# Editing a minibinder against a nickel uptake protein

The target is the nickel uptake substrate-specific transmembrane region from Planctomycetota.

Target sequence: MATQFFFWRACRRPAGLLLFLCVAGCSSSDPDAKLNRPSRVPVSGVVTFKGRPIADADVTFMNETANTTGTGRTDSEGQFALTTFRDLDGAVPGDQKVAIRRVDVVNKTPEDVDVSAGGVAVPPEIHWIVPEKYSDLRKSGLTASVTEAGPNHFEFALK

Starting binder sequence: SEIEKLIELLKRKIKEAEEQGNEKRVRKLKKILRKVEKNPENVRIPRRNGYRLFWLFDKEDMAFKPHVAVRKDGALFIIQ

Backbone model:
Amino acid sequence: MATQFFFWRACRRPAGLLLFLCVAGCSSSDPDAKLNRPSRVPVSGVVTFKGRPIADADVTFMNETANTTGTGRTDSEGQFALTTFRDLDGAVPGDQKVAIRRVDVVNKTPEDVDVSAGGVAVPPEIHWIVPEKYSDLRKSGLTASVTEAGPNHFEFALK
Amino acid sequence: SEIEKLIELLKRKIKEAEEQGNEKRVRKLKKILRKVEKNPENVRIPRRNGYRLFWLFDKEDMAFKPHVAVRKDGALFIIQ
């Protein structure tokens, strides 16, 4: 998830109650319009690897034309939904290059090592659960066409 | 935010490496810090087995690459 979007959502709308006197005008204060943010449509999908759903994979959709990135993370059933700016708003319509990342971290520090007592931790190993090529937007071979009309639900069966 | 926390952690680890005279580590950490500060929206932080992995987007390769792993106890490893 883009950290910048979380910060923006947290800072949104502190005192709108004083401004609701302008019934029609309250919608003109839309933060997305003031930030020139393009329209988004909902996007969801599922990721499998070798026929199995894969949890905790990071999914990236890049719309190069709009210069926007939607991201999501798969759940225990391999399902994801995208956020580009806020609140699972999806992605900007258009062609997307897609990348999917899932690694495991193998702890190599012995259990009896206590770093707080002066022990020395050993670097972990990073093992690619989903092949590294899928993390590369140009080499993944993964694409999606996001449309205004929808439905925008995509299935990625990784080998 | 987690990105702000990463920036503060990197600054602290840079200071620690400077105090230890570890110039190679200082140079590597400063390089990572600059990448994070330049494009904070391009950092991803999945958690795995008690580690936080910091993935930075490399525009030249069009790929996220793992740069840092941080243990629960605060030990920081440069992965490259």
């Amino acid at each position: 998830m883009a950290t910048q979007f979380f910060f923006w959502r947290a800072c949104r709308r502190p005192a709108g109650l004083l401004l609701f006197l302008c019934v029609a005008g309250c919608s003109s204060s839309d933060p997305d319009a003031k930030l020139n943010r393009p329209s988004r449509v909902p996007v969801s999908g599922v990721v499998t690897f070798k026929g199995r759903p894969i949890a905790d994979a990071d999914v990236t959709f890049m719309n190069e034309t709009a210069n926007t990135t939607g991201t999501g993370r798969t759940d225990s059933e391999g399902q994801f939904a995208l956020t580009t700016f806020r609140d699972l708003d999806g992605a900007v319509p258009g062609d997307q290059k897609v990348a999917i990342r899932r690694v495991d971290v193998v702890n190599k520090t012995p259990e009896d090592v206590d770093v707080s007592a002066g022990g020395v931790a050993v670097p972990p190993e990073i093992h690619w659960i989903v092949p590294e090529k899928y993390s590369d937007l140009r080499k993944s071979g993964l694409t999606a066409s996001v449309t205004e009309a929808g439905p925008n639900h995509f299935e990625f069966a990784l080998k | 935010s987690e990105i702000e926390k990463l920036i503060e952690l990197l600054k602290r680890k840079i200071k620690e490496a400077e105090e230890q005279g570890n110039e190679k580590r200082v140079r590597k950490l400063k390089k990572i810090l600059r990448k994070v500060e330049k494009n904070p929206e391009n950092v991803r932080i999945p958690r795995r087995n008690g580690y936080r992995l910091f993935w930075l987007f490399d525009k030249e390769d069009m790929a996220f690459k793992p740069h840092v792993a941080v243990r629960k106890d605060g030990a920081l490893f440069i992965i490259q």

Every structure and binding outcome described here is a computational prediction, not a measurement.

## Asn39His/Pro46Glu

With Asn39His/Pro46Glu, computed binding goes up relative to the starting design. The binder's Pro46, in its first strand, only grazes target Asp58, whereas Glu46 forms a salt bridge with target Arg101, despite the like charge of Asp58 nearby. Position 39, in a loop, makes no lasting contact either way. Position 46 is thus the likelier contributor, perhaps also because proline suits strands poorly. Both edits are carried forward.

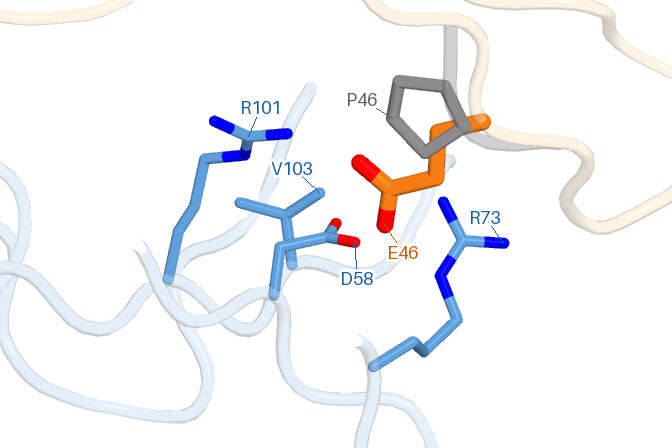
Pro46Glu, with the old side chain in gray, the new one in orange, and target Asp58, Arg73, Arg101 and Val103 in blue. Here and below, any dashes link polar atoms that lie close in one sampled model; the description keeps to bonds found in a majority of the models.

## Asp61Lys/Pro66Leu

The Asp61Lys/Pro66Leu mutant is predicted to bind better than the best design so far. In the binder's third strand, Leu66 reaches target Ile126, making a hydrophobic contact that proline lacked. Loop residue 61 goes from brushing target Asp136 to hydrogen bonding with target Arg138, though this bond uses the binder's backbone and need not require lysine. Both edits are kept.

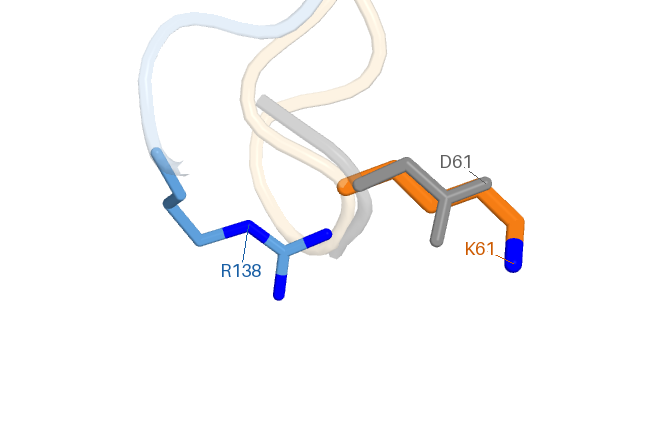
Asp61Lys beside target Arg138.

## Ile45Val/Ala63Ser

Ile45Val/Ala63Ser is predicted to be neutral. The backbone hydrogen bond from binder residue 45 to target Arg73 disappears, while Ser63, like alanine, only skims target Ser135 and Asp136. The added hydroxyl seems to find no useful partner, and neither edit is retained.

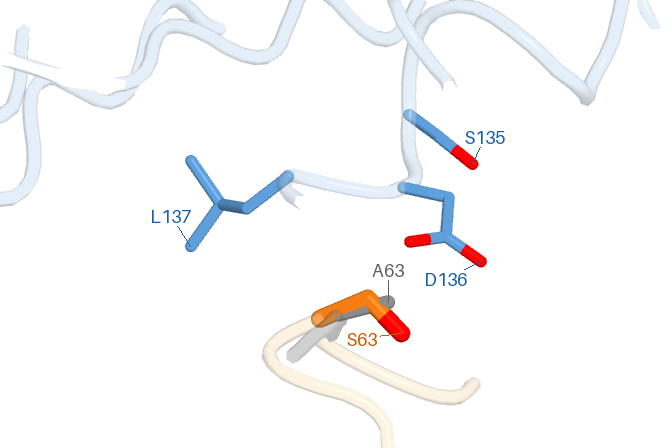
Ala63Ser near target Ser135, Asp136 and Leu137.

## Tyr51Phe/Phe77Ile

Computed binding is essentially unchanged by Tyr51Phe/Phe77Ile. In the binder's second strand, Phe51 still lies against target Asn107 and Pro124 but loses tyrosine's hydrogen bond to Asn107 and its contact with Val105. In the fourth strand, Ile77 covers less of the target's Ala121 to Pro124 loop than phenylalanine did. New packing nearby, including binder Ala69 against target Pro124, may compensate. The edits are set aside.

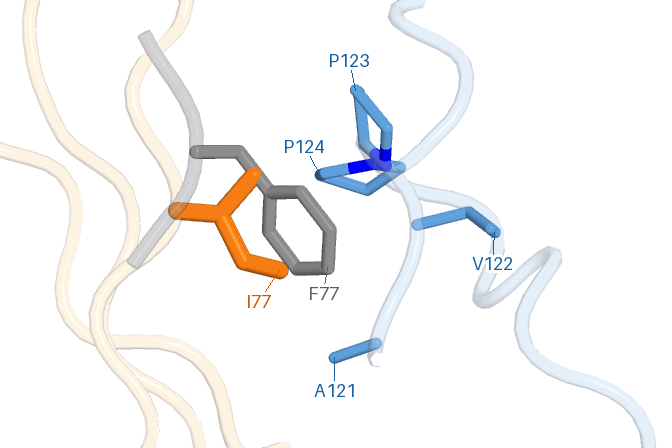
Phe77Ile against target Ala121, Val122, Pro123 and Pro124.

## Arg44Asn/Lys61Gln

Arg44Asn/Lys61Gln brings neither a predicted gain nor a loss, and is not kept. Binder residue 44 trades a hydrogen bond to target Thr71 for one to target Arg101. Gln61 preserves the bond to target Arg138, as one might expect of a contact made through the backbone.

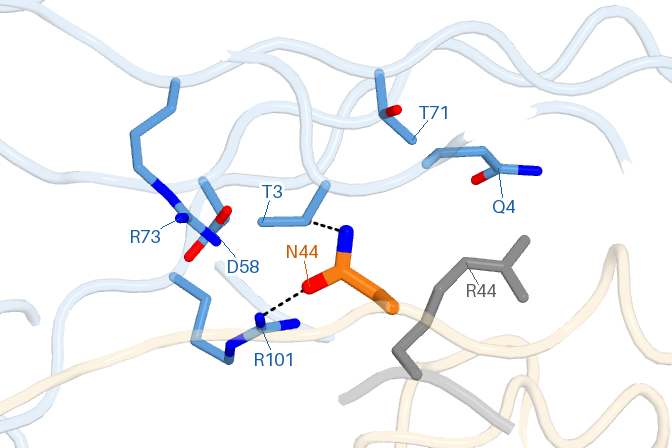
Arg44Asn with target Asp58, Thr71, Arg73 and Arg101.

## Glu46Asp/Tyr51Ala/Phe64Tyr

Glu46Asp/Tyr51Ala/Phe64Tyr is a poorer predicted binder than the best design so far. The binder's Asp46 forms salt bridges with target Arg73 and Arg101, and Tyr64 stays as marginal as phenylalanine was. The conspicuous change is at binder position 51, where alanine gives up the ring's packing against target Val105, Asn107 and Pro124, along with its hydrogen bond. That is the likeliest cause, although the edits are not tested separately.

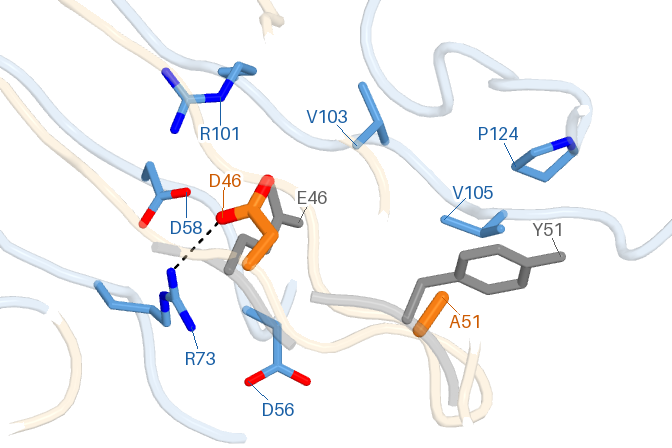
Glu46Asp and Tyr51Ala with target Asp58, Arg73, Arg101, Val105 and Pro124.

## Asn49Gln/Trp55Asp

Asn49Gln/Trp55Asp produces a large predicted loss. Trp55, in the binder's second strand, rests against target Arg101, Val103 and Trp128. Aspartate gains a salt bridge with Arg101 but reaches neither hydrophobic residue, suggesting that charge pairing cannot replace the broad indole ring. Binder loop residue 49 also loses its hydrogen bond to the backbone of target Val105, so both edits may contribute.

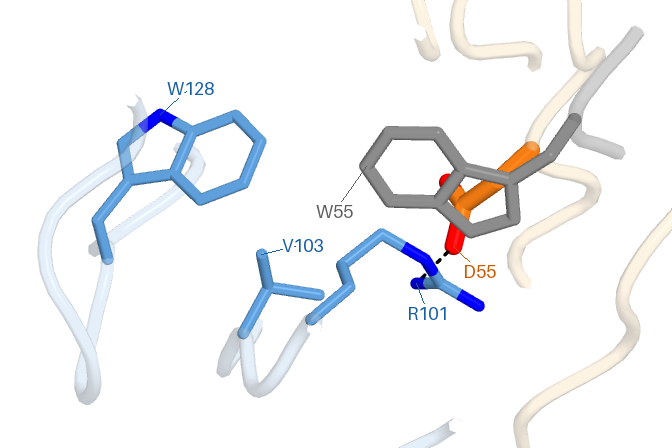
Trp55Asp facing target Arg101, Val103 and Trp128.

## Arg48Asp/Leu53Val

With Arg48Asp/Leu53Val, computed binding goes down. From the binder's first strand, the long Arg48 hydrogen bonds to the backbone of target Asp56 and Val103. Aspartate bonds to the backbone of target Val105 instead and puts a negative charge near target Asp104. Since binder Val53 retains leucine's contact with Val105, lost reach and charge repulsion at position 48 are the more plausible explanation.

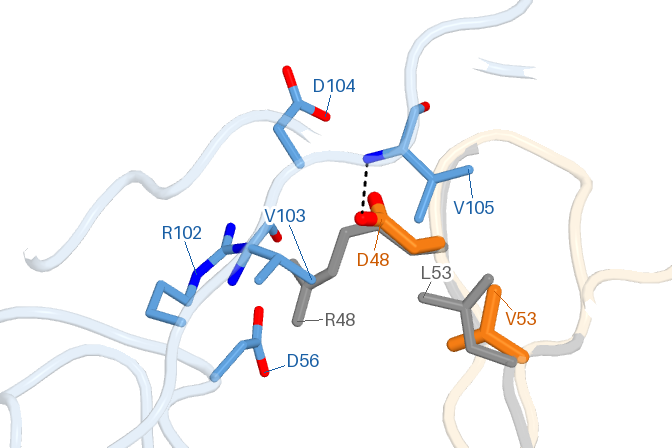
Arg48Asp and Leu53Val near target Asp56, Val103, Asp104 and Val105.

## Glu46Trp/Phe77Val

The Glu46Trp/Phe77Val pair is predicted to be strongly deleterious. The binder's Trp46 leans on target Arg73 and Val103, without the salt bridge to Arg101. Its bulk may displace binder Arg48, which exchanges its hydrogen bonds to the target backbone for a salt bridge with target Asp56. Meanwhile, the small Val77 loses touch with target Ala121 and Pro124.

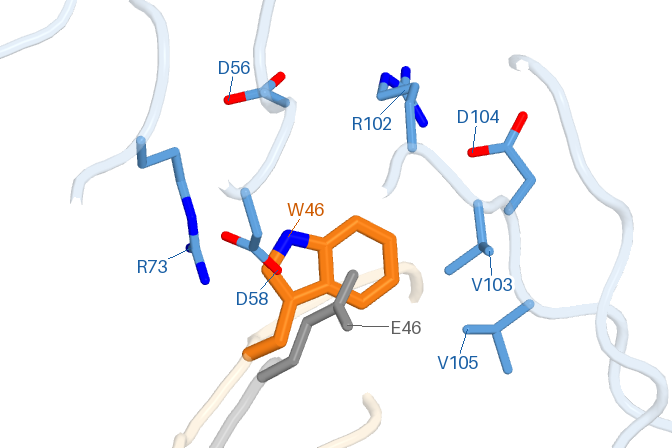
Glu46Trp among target Asp56, Asp58, Arg73 and Val103.

## Glu46Arg/Phe64Leu/Phe77Leu

The Glu46Arg/Phe64Leu/Phe77Leu mutant is predicted to bind worse. Binder Arg46 pairs with target Asp56 and Asp58, but forfeits the bridge to Arg101 and sits near the positive Arg73. On the binder's other strands, Leu64 meets target Arg101 and Leu77 keeps phenylalanine's partners, while Arg71 loses its hydrogen bond to target Asn107. These mixed changes do not clearly explain the result.

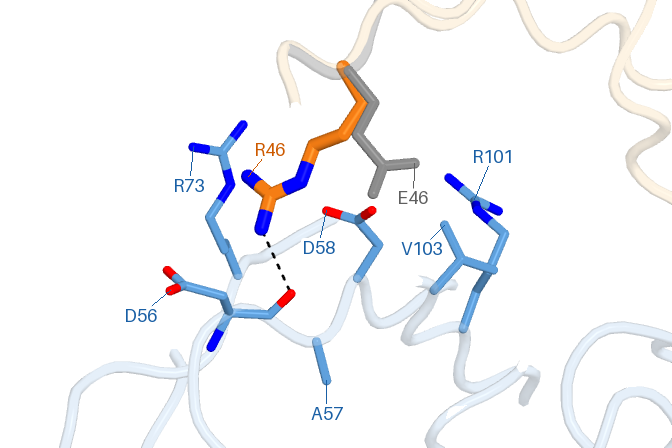
Glu46Arg with target Asp56, Asp58, Arg73 and Arg101.

## Leu66His/Phe77Val

Leu66His/Phe77Val sends computed binding sharply down. The binder's more polar His66 no longer holds onto target Ile126, and Val77 falls short of target Pro124. Both edits thin the hydrophobic cover over the same stretch of the target, which probably explains the loss, though their shares cannot be separated.

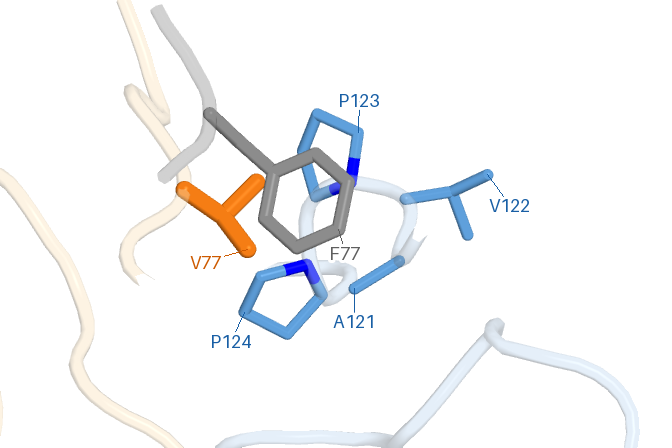
Phe77Val beside the target loop from Ala121 to Pro124.

## Trp55Glu/Glu60Asp/Asp73Trp

Trp55Glu/Glu60Asp/Asp73Trp is a much poorer predicted binder. Again an acid at binder position 55 pairs with target Arg101 while abandoning Val103 and Trp128, and here it also approaches the negative Asp58. In the binder's loops, Asp60 gains a backbone hydrogen bond to target Arg138, and Trp73 loses aspartate's contact with target Val115. Binder Phe57 and Met62 also loosen their hold on target Leu137. Removing Trp55 is a likely cause, but perhaps not the only one.

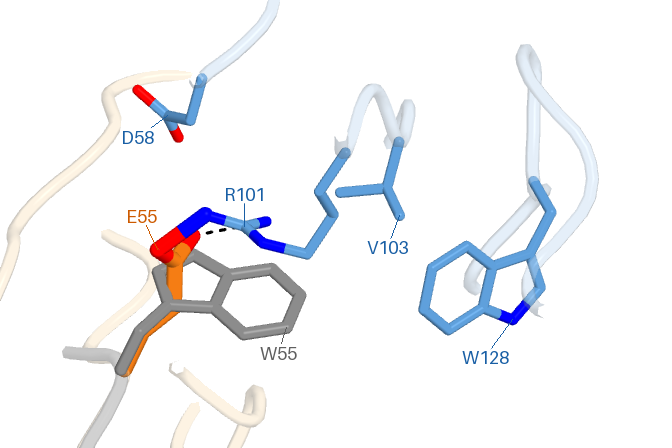
Trp55Glu near target Asp58, Arg101, Val103 and Trp128.

## Tyr51Gln/Trp55Glu

For Tyr51Gln/Trp55Glu, the predicted loss is large. The binder cannot be placed reliably on the target, so its new contacts are unknown. Polar side chains replace the rings that covered target Val103, Val105, Pro124 and Trp128, and the result fits the idea that those rings anchor the interface.

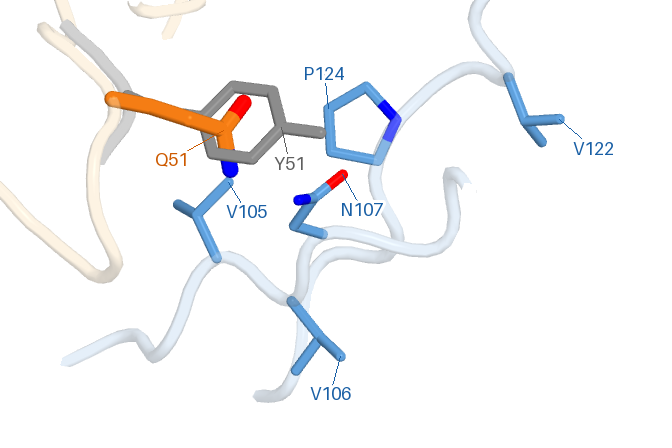
Tyr51Gln with target Val105, Asn107 and Pro124.

## Glu46Tyr/Arg71Val

The Glu46Tyr/Arg71Val mutant is predicted to bind far worse. Binder Tyr46 takes over the hydrogen bonds to the backbone of target Asp56 and Val103, while binder Arg48 turns to salt bridges with target Asp56 and Asp104. As with tryptophan, a large ring at position 46 seems to compete with Arg48. In the binder's third strand, Val71 also loses arginine's hydrogen bond to target Asn107 and its packing against Thr109, which could matter as much.

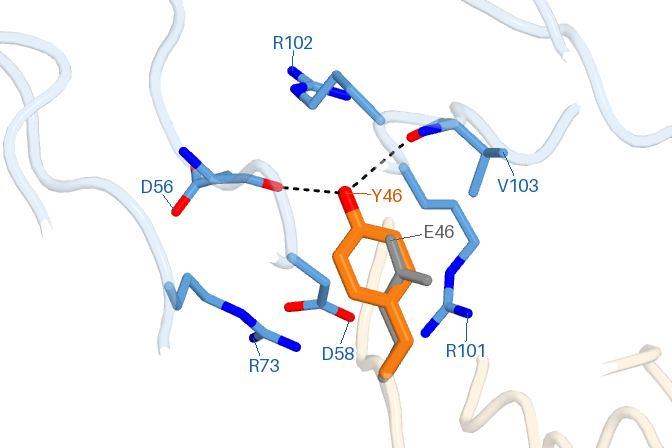
Glu46Tyr among target Asp56, Asp58, Arg73 and Val103.

## Tyr51Met/Leu53Gln/Ala63Asp

Computed binding goes down steeply with Tyr51Met/Leu53Gln/Ala63Asp. The binder's Met51 and Gln53 keep their predecessors' packing partners, though the hydrogen bond to target Asn107 is gone, and Asp63 now engages target Thr60 and Leu137. However, the whole binder shifts, and its Arg48 loses contacts along target Val103 to Val105. The new local contacts may come at the expense of the overall fit.

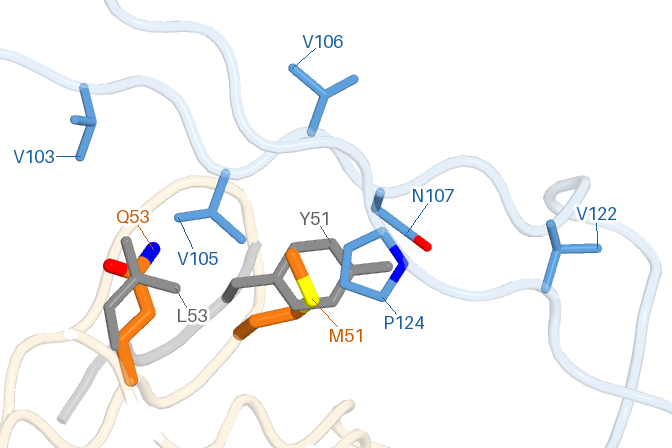
Tyr51Met and Leu53Gln near target Val103, Val105, Asn107 and Pro124.

## Glu60Gln/Met62Leu

Glu60Gln/Met62Leu leaves computed binding about level. Binder loop residue 60 remains at the fringe of target Arg138. In the binder's third strand, Leu62 preserves the packing against target Leu137 and Arg138 and the backbone pairing with Leu137, while exchanging target Glu64 for the target's own Met62. Leucine appears an adequate substitute here, but the edits are not adopted.

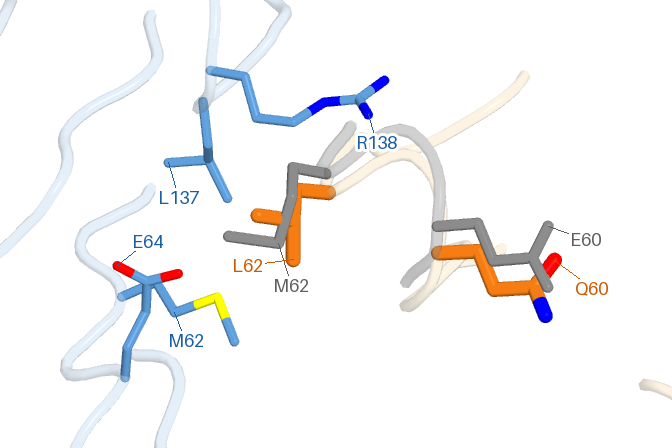
Met62Leu and Glu60Gln with target Met62, Glu64, Leu137 and Arg138.

## Glu60Asp/Met62Leu

Glu60Asp/Met62Leu is predicted to be highly deleterious. The binder docks differently, with its Asp60 at target Arg37 and Phe85 and its Leu62 on target Thr69, away from Leu137. Because leucine was tolerated alongside Gln60, suspicion falls on Asp60 or the combination. The slight contact made by Glu60 does not explain so large a change.

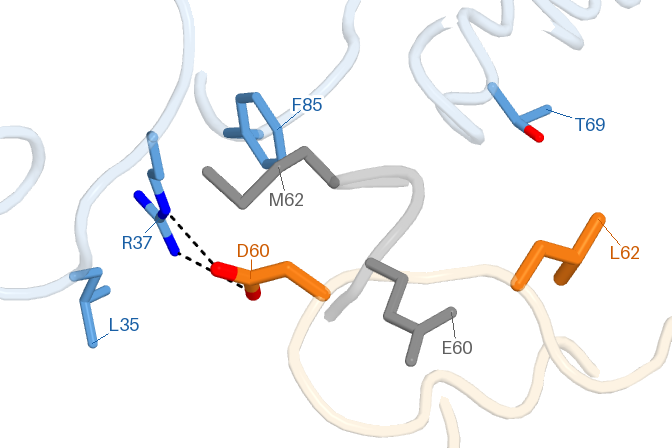
Met62Leu and Glu60Asp near target Leu35, Arg37, Thr69 and Phe85, with the old binder laid onto the new pose.

## Ile45Val/Glu46Ser/Ile79Met

Ile45Val/Glu46Ser/Ile79Met gives a predicted gain over the best design so far. Near the binder's C terminus, Met79 reaches target Pro124 and Ile126, where isoleucine had no stable contact. Binder Val45 keeps the backbone hydrogen bond to target Arg73, and Ser46 only brushes target Asp58 and Arg73, so the salt bridge to Arg101 appears dispensable. Methionine's added hydrophobic packing may help, as may removing an acid from beside Asp58. All three edits are carried forward.

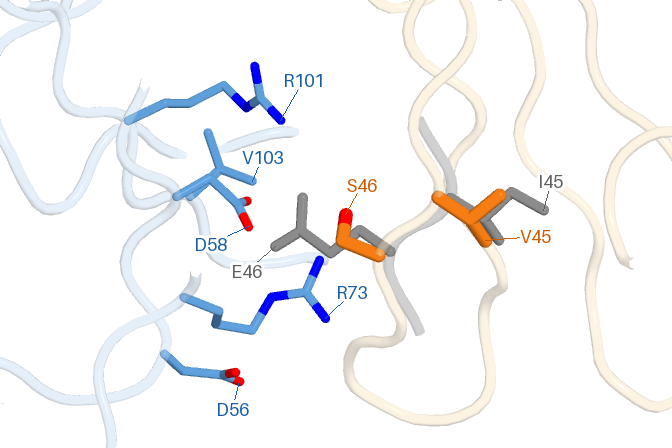
Glu46Ser and Ile45Val with target Asp58, Arg73 and Arg101.

## Arg44Glu/Tyr51Arg/Glu60Thr

Arg44Glu/Tyr51Arg/Glu60Thr is a far poorer predicted binder than the updated design. No dependable binding arrangement emerges, so only the old contacts offer clues. Binder Arg44 had hydrogen bonded to target Thr71, and Tyr51 had covered target Val105, Asn107 and Pro124. A charged side chain may suit that largely nonpolar patch poorly, but no single edit can be blamed.

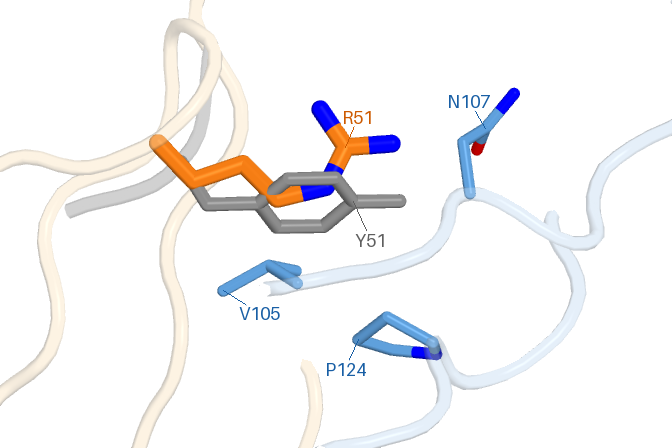
Tyr51Arg near target Val105, Asn107 and Pro124, with the mutant laid onto the earlier design's pose.

## The final design

The best design overall is Asn39His/Ile45Val/Pro46Ser/Asp61Lys/Pro66Leu/Ile79Met. It is predicted to bind far better than the starting design, and its interface is modelled with confidence.

Final binder sequence: SEIEKLIELLKRKIKEAEEQGNEKRVRKLKKILRKVEKHPENVRVSRRNGYRLFWLFDKEKMAFKLHVAVRKDGALFIMQ

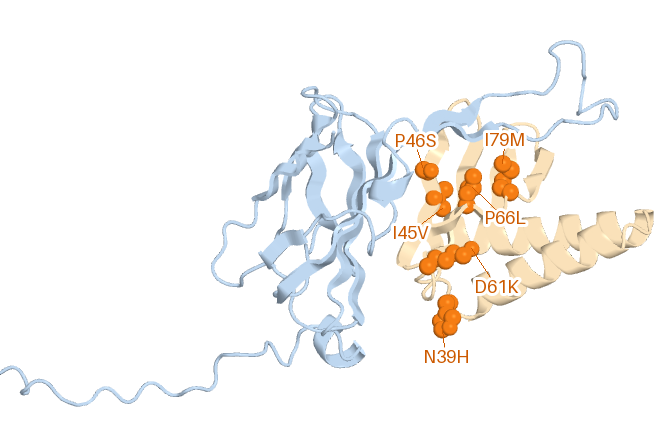
The final complex, with the target in pale blue, the binder in pale orange, and side chains that differ from the start as orange spheres.

## What this target wants from a binder

The predictions favor broad hydrophobic coverage of the target strand around Val103 and Val105 and of the stretch from Ala121 to Ile126. On the binder, that means tryptophan at 55, an aromatic ring at 51, leucine at 53 and 66, a large nonpolar residue such as phenylalanine at 77, and methionine at 79. Methionine or leucine at binder position 62 covers target Leu137 while pairing with its backbone.

Among polar contacts, the predictions favor binder Arg48 and Asn49 bonding to the target backbone, and binder Arg71 reaching the target loop at Asn107 and Thr109. Binder position 46 faces mixed charges and accommodates serine or glutamate.

They disfavor acids at binder positions 48 and 55, bulky rings or arginine at 46, valine at 77, and loss of the ring at 51, although each was tested only alongside other edits. Across these mutants, a new salt bridge does not rescue predicted binding when aromatic packing or Arg48's hydrogen bonds to the target backbone are lost.